Antibody Fv mutations against a cupin domain-containing protein

The target is a cupin domain-containing protein: MPRNVDRSLTGRIGRVTGRVGPGTIGEVMLPFRGGTSAFHAHPFDKTSIFAVGDEVLVIYYEPPQTVYVDELPDVLRHEPTEPRR

The starting Fv, numbered sequentially along each chain: VH: EVQLLESGGGLVQPGGSLRLSCAASGFTFDHFRDSWVRQAPGKGLEWVSSIWESNGNTYYADSVKGRFTISRDNSKNTLYLQMNSLRAEDTAVYYCARELISYISPDYYDVVWGQGTTVTVSS VL: QAVLTQPASLSASPGASASLTCTLRSGLNVGHHSIYWYQQKPGSPPQYLLRYKSDSNKQQGSGVPSRFSGSKDASANAGILLISGLQSEDEADYYCMISQRGIDVFGGGTKLTVL

A model of the two together, with the target as the first chain:
Amino acid sequence: MPRNVDRSLTGRIGRVTGRVGPGTIGEVMLPFRGGTSAFHAHPFDKTSIFAVGDEVLVIYYEPPQTVYVDELPDVLRHEPTEPRR
Amino acid sequence: EVQLLESGGGLVQPGGSLRLSCAASGFTFDHFRDSWVRQAPGKGLEWVSSIWESNGNTYYADSVKGRFTISRDNSKNTLYLQMNSLRAEDTAVYYCARELISYISPDYYDVVWGQGTTVTVSS
Amino acid sequence: QAVLTQPASLSASPGASASLTCTLRSGLNVGHHSIYWYQQKPGSPPQYLLRYKSDSNKQQGSGVPSRFSGSKDASANAGILLISGLQSEDEADYYCMISQRGIDVFGGGTKLTVL
Repeated sequence: MPRNVDRSLTGRIGRVTGRVGPGTIGEVMLPFRGGTSAFHAHPFDKTSIFAVGDEVLVIYYEPPQTVYVDELPDVLRHEPTEPRR
Repeated sequence: EVQLLESGGGLVQPGGSLRLSCAASGFTFDHFRDSWVRQAPGKGLEWVSSIWESNGNTYYADSVKGRFTISRDNSKNTLYLQMNSLRAEDTAVYYCARELISYISPDYYDVVWGQGTTVTVSS
Repeated sequence: QAVLTQPASLSASPGASASLTCTLRSGLNVGHHSIYWYQQKPGSPPQYLLRYKSDSNKQQGSGVPSRFSGSKDASANAGILLISGLQSEDEADYYCMISQRGIDVFGGGTKLTVL
């Protein structure tokens, strides 16, 4: 798996649409190629739980449709299009 | 309280096979991840393989992929490690471990370890 | 480069504190990882001590004294296990561990000597 592909979604902010939790497969909607796409989601820290509606940060992208996610820092919890803070 | 006991270790020639068992007893959490972790003589800990109780998904260290198979028998509450094509570098004490994880509270986490079973791969 | 690097040994006096470091390799960010800590005494299996991700996301193992605590040094990209009020029974090997995409990786371990 090429490392540059692994980083194509890293750092993006998504919204949980299927509960993310330990040992399960959740779902996150992410901006992707001008639209929004569903990705299978796992917690990056194996113990984290994210409810439907939570905003999450993509830590690792495993192509084609899987991401590993973590909690969104407070500074990023609003719009991800705010480049200056 | 969860207790784990490994068995099935022994002396085996290179290229041979061995099956380890880890019998779990006592009260168990309704969500857990079982793992095998090994320690070669005088060396550190090396994670080998894990299996999630919830969906049966398995994971392997690169050093054992294709040679080792982790599995569970839920009716016997027993974890297995089938080891094939054994090599001298597989010589170690093999521990089983159970991570107790909550679906509801991320604050809850604990790990229970067995006492280990010794595998020696030598001609 | 190893995923996690720990010093091979560390010595400290009884009653003092020891800081055991666990440095993540370049390309990993300690801020995104839970750092798991284990203690192992000779002839015994490892024992889980604690997990630290942040001050609001951490967990102490059952029966582990509060003088064991976790932290991070972001500038060094490292997890830290602090043991205060050192006692002779704290002499042991200490391992850090992270989990990445279903795969666990241990550090090489630090032998702590209390003398």

Every structure and binding outcome here is computed, not measured.

The first variant, L:D104E, is expected to reduce affinity relative to the start, our initial working design. (H: and L: mark the antibody's heavy and light chains; target residues have no prefix.) L:D104 in CDR-L3 forms a salt bridge with K46. Glutamate keeps the charge, so its extra length may be the problem, but the variant cannot be placed reliably on the target.

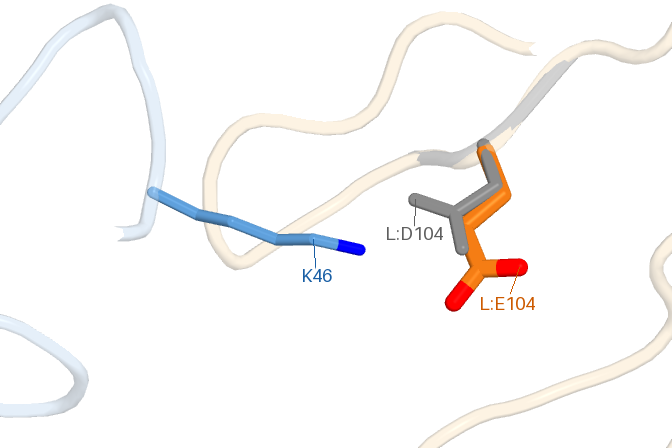
L:D104E near K46, overlaid on the earlier pose, with the old side chain gray, the new one orange and target residues blue. Here and below, any dashes link polar atoms that lie close in one sampled model; the description keeps to bonds found in a majority of the models.

Combining H:P106L, H:Y109F and L:Y36A also lowers predicted affinity. In CDR-H3, H:P106 grazes T47 and I49 and H:Y109 rests on T47, while L:Y36 in CDR-L1 lies against K46. Alanine could leave a gap there, though the new pose is uncertain.

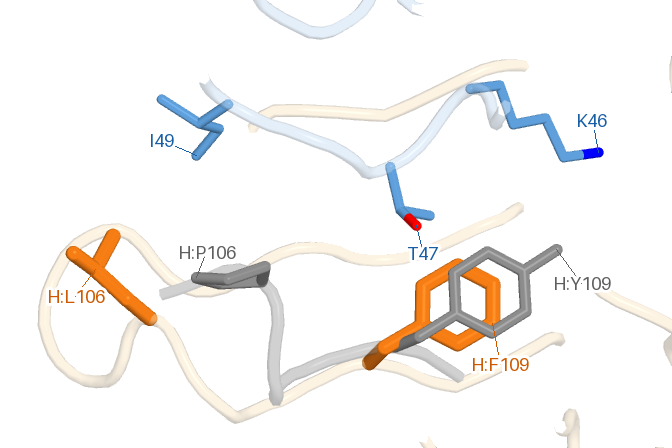
H:P106L and H:Y109F on the earlier pose, with K46, T47 and I49.

With H:Y103Q, L:Y36T and L:R51H, affinity is expected to fall. The mutations remove a CDR-H3 ring covering R19, P22 and T24, the ring beside K46, and a framework arginine paired with D45. No dependable pose emerges, and any of these losses could matter.

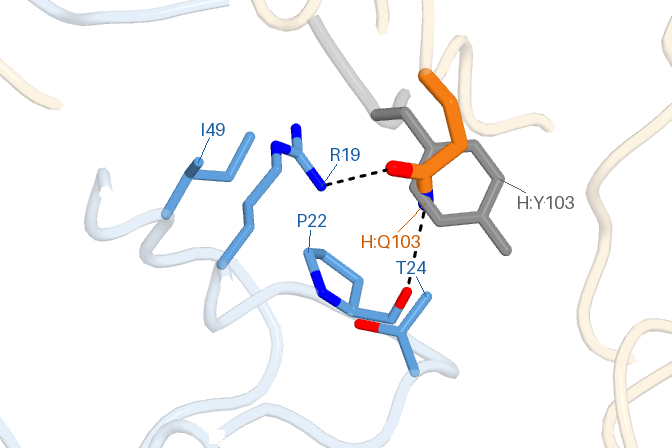
H:Y103Q with R19, P22, T24 and I49.

H:I101V plus H:Y103E is expected to reduce affinity. Both original CDR-H3 residues touch P22, so reduced nonpolar cover of the proline is a possible cause, but the new contacts are unresolved.

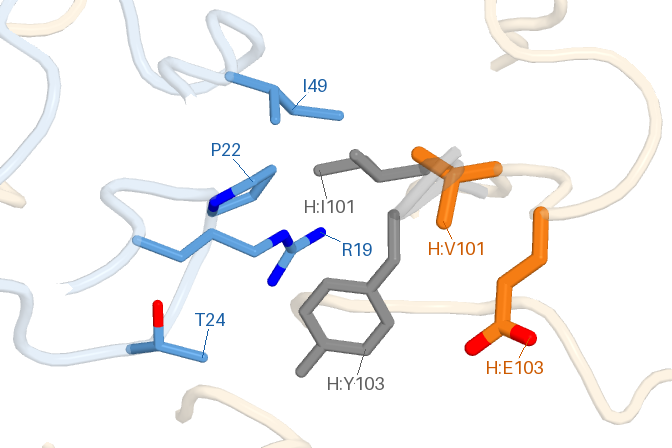
H:Y103E and H:I101V on the earlier pose, with R19, P22, T24 and I49.

Pairing L:R51Q with L:K53V weakens predicted binding. L:R51 forms a salt bridge with D45, as L:K53 in CDR-L2 does with D70. The variant's placement is unclear, but neutral replacements cannot balance these two acids.

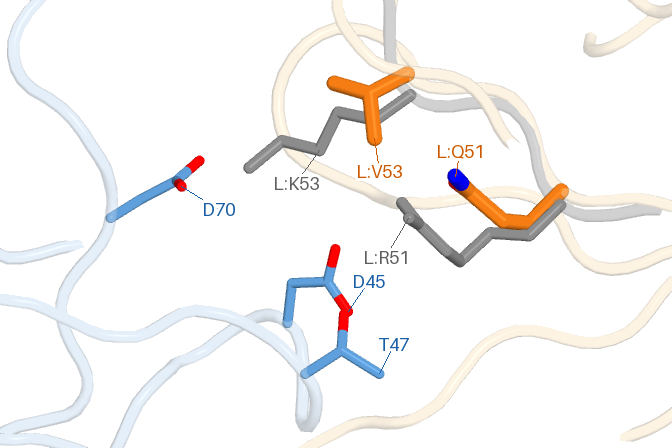
L:K53V and L:R51Q on the earlier pose, with D45, T47 and D70.

L:S34A, L:K53I and L:D104N together are expected to cost affinity. They take away a CDR-L1 hydroxyl that hydrogen bonds to D45 and the charges that pair with D70 and K46. Lost polar pairing is a plausible explanation, with no trustworthy pose to confirm it.

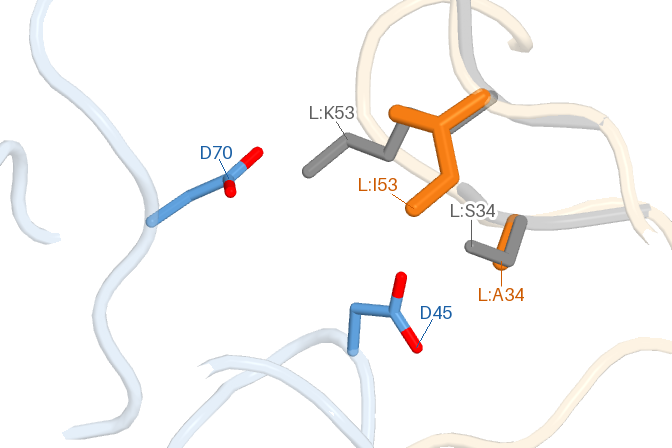
L:K53I and L:S34A on the earlier pose, with D45 and D70.

For H:I104W, L:K53R and L:R101E, the prediction is again reduced affinity. H:I104 has no stable contact, L:K53 pairs with D70, and L:R101 in CDR-L3 lies against Y60 and Y68. Glutamate may suit those rings less than arginine does, though the complex is too uncertain to tell.

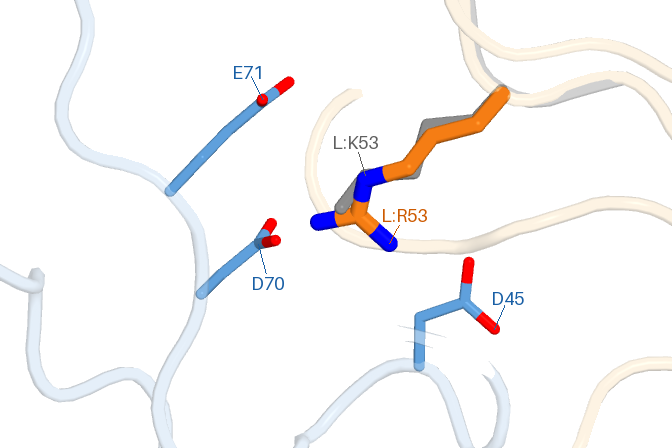
L:K53R on the earlier pose, with D45, D70 and E71.

The set H:S54R, H:E99R and L:R51I is expected to reduce affinity, so the start remains the working design. H:S54 in CDR-H2 hydrogen bonds to the G23 backbone, H:E99 in CDR-H3 pairs with K46, and L:R51 pairs with D45. The new arrangement is unresolved, but a charge reversal beside K46 would likely be repulsive.

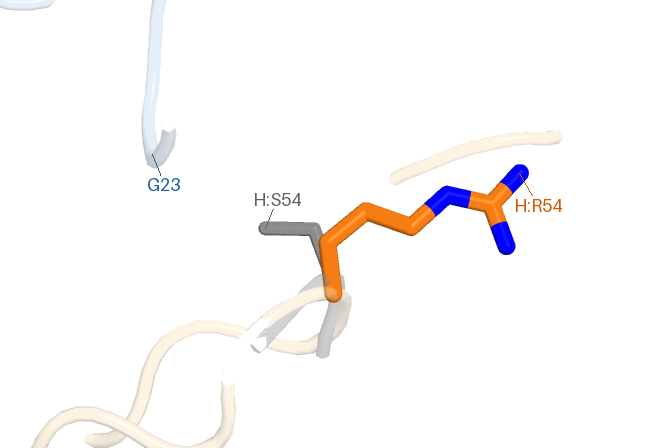
H:S54R on the earlier pose, with G23.

H:Y103D alone is expected to enhance affinity and becomes the working design. The tyrosine's packing against R19, P22 and T24 gives way to a backbone hydrogen bond with R19, and H:H31 loses its packing against P22. A short acid may suit the positive surroundings of R19, although no salt bridge appears. Glutamine and glutamate came with other mutations, so they offer no clean comparison.

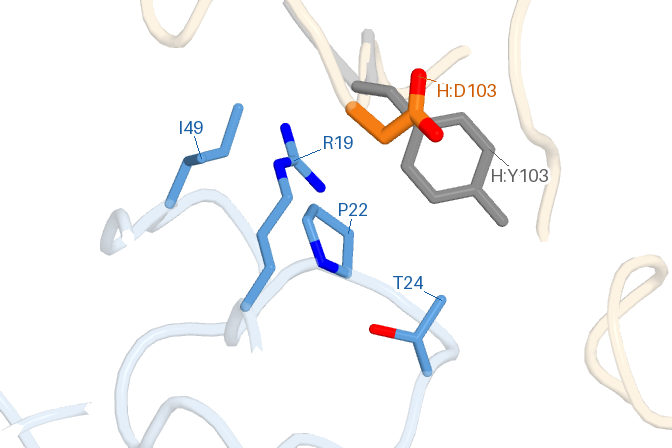
H:Y103D with R19, P22, T24 and I49.

Adding L:H32M and L:Y36D in CDR-L1 leaves expected affinity about the same, and neither is kept. Methionine retains the histidine's contact with I59 but not F44, and aspartate hardly reaches K46. The salt bridge from L:D104 to K46 disappears, while H:D103 trades its hydrogen bond for a salt bridge with R19 and L:R51 gains a hydrogen bond to T47. These changes may cancel out.

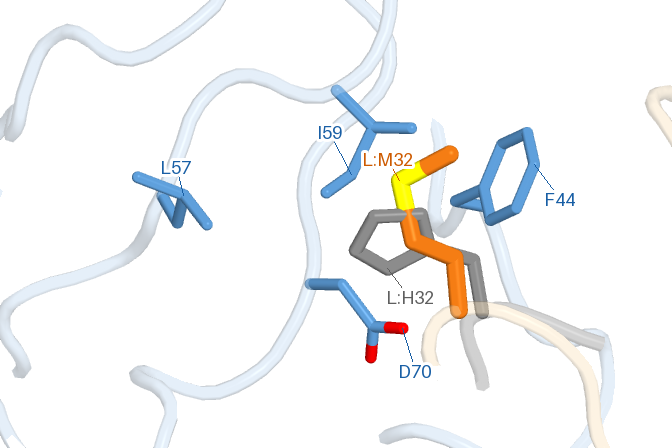
L:H32M with F44, L57, I59 and D70.

Together, H:H31N, H:E53S and H:I101F raise predicted affinity, and all three carry forward. In CDR-H1, asparagine hydrogen bonds to the backbone of P22, a residue the histidine was only brushing. Phenylalanine replaces isoleucine against P22, plausibly helping because aromatic faces pair well with proline rings. Neither H:E53 nor H:S53 makes a lasting contact. Elsewhere, L:H32 gains a hydrogen bond to D70, while those from H:N55 to G23 and H:D103 to R19 go. No single mutation can take the credit.

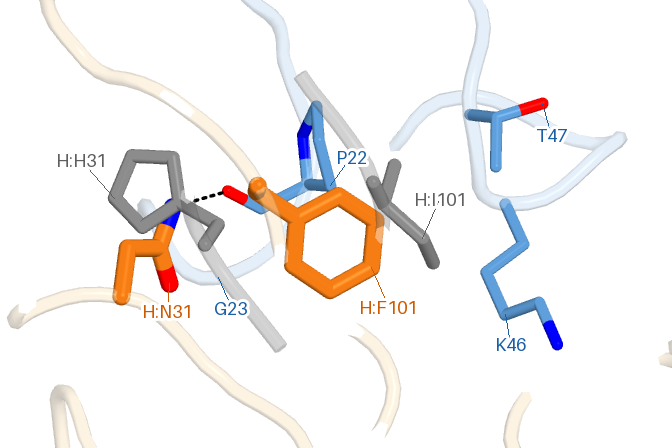
H:I101F and H:H31N with P22, G23, K46 and T47.

Introducing H:N31Y, H:F101T and L:Y36F is expected to reduce affinity, and the variant is dropped. H:Y31 preserves the bond to the P22 backbone, but the small H:T101 scarcely meets the proline. L:F36 still sits against K46 and T47, yet without a hydroxyl it loses the hydrogen bonds the tyrosine now makes to T47 and the D45 backbone. Either loss could contribute.

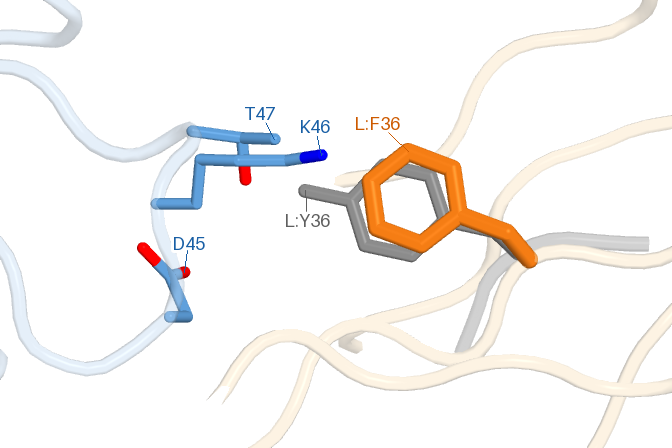
L:Y36F with D45, K46 and T47.

H:W52E with H:I104T is expected to enhance affinity, and both join the working design. The CDR-H2 tryptophan touched P22, G23 and K46, whereas glutamate touches only G23. Nearby, H:N55 regains its bond to the G23 backbone and meets I25, while H:S54 lets go of G23. H:T104, like the isoleucine, has no consistent contact. The loop may settle better, but the contacts do not clearly explain the gain.

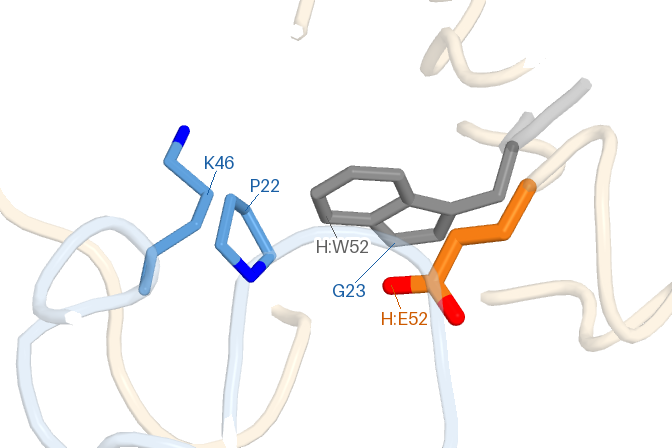
H:W52E with P22, G23 and K46.

With H:P106T and L:H32D, expected affinity drops sharply, so the working design stands. Threonine makes firmer contact with I49 than proline did. Aspartate, however, gives up the histidine's packing against F44 and I59 and its hydrogen bond to D70. An acid probably fits poorly between nonpolar residues and another acid, which would also explain why neutral methionine was tolerated.

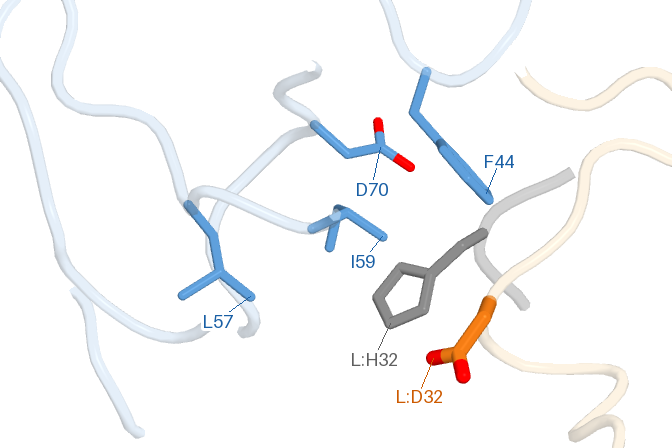
L:H32D with F44, L57, I59 and D70.

H:F101R plus L:N57Y is expected to reduce affinity greatly and is not kept. Arginine still meets P22 but loses G23, and it puts a charge where a nonpolar ring sat. In CDR-L2, tyrosine replaces the asparagine's hydrogen bond to S48 with a glancing touch. The two effects cannot be separated.

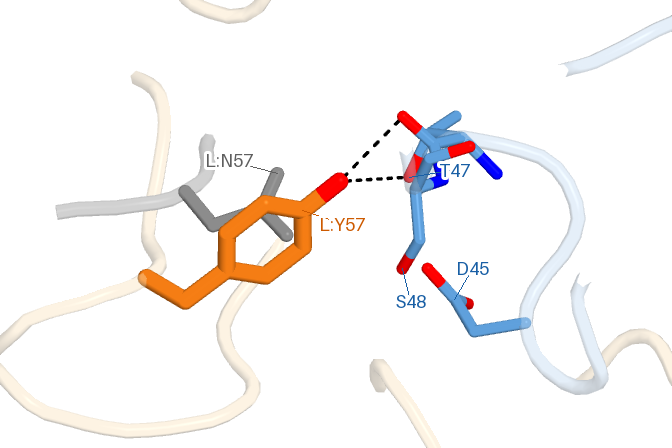
L:N57Y with D45, T47 and S48.

The best design carries H:H31N, H:W52E, H:E53S, H:I101F, H:Y103D and H:I104T, with the light chain unchanged. It is predicted to bind far better than the start, with moderate confidence in the interface.

Its sequence is: VH: EVQLLESGGGLVQPGGSLRLSCAASGFTFDNFRDSWVRQAPGKGLEWVSSIESSNGNTYYADSVKGRFTISRDNSKNTLYLQMNSLRAEDTAVYYCARELFSDTSPDYYDVVWGQGTTVTVSS VL: QAVLTQPASLSASPGASASLTCTLRSGLNVGHHSIYWYQQKPGSPPQYLLRYKSDSNKQQGSGVPSRFSGSKDASANAGILLISGLQSEDEADYYCMISQRGIDVFGGGTKLTVL

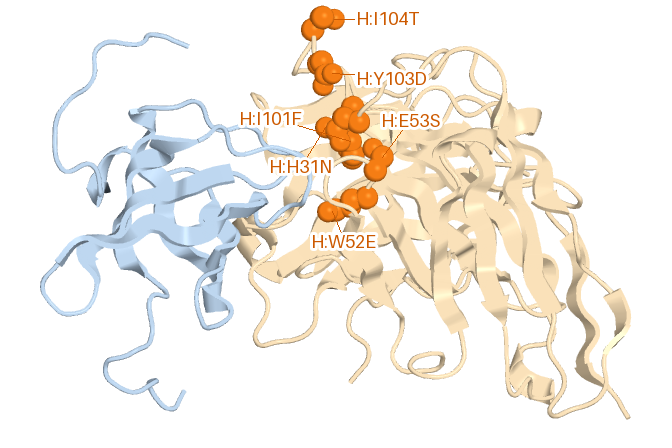
The whole final complex, with the target pale blue, the binder pale orange and side chains that differ from the start as orange spheres.

Against this target, the predictions favor an aromatic ring at H:101 over P22, with asparagines at H:31 and H:55 bonding to the P22 and G23 backbone. They also favor a short acid at H:103, the only gain traced to one mutation, and do not require tryptophan at H:52.

Around D45, K46 and T47, the favored design keeps the acids H:E99 and L:D104 facing the lysine, with hydrogen bonds from L:S34, L:Y36 and L:R51. Beyond them, L:K53 pairs with D70, L:N57 bonds to S48, L:H32 covers F44 and I59, and L:R101 lies against Y60 and Y68.

The predictions argue against lengthening L:D104 and, on evidence from combined mutations only, against acids at L:32 or L:101, small or positive side chains at H:101, a bulky ring at L:57, reversing the charge of H:E99, and neutralizing L:R51 or L:K53.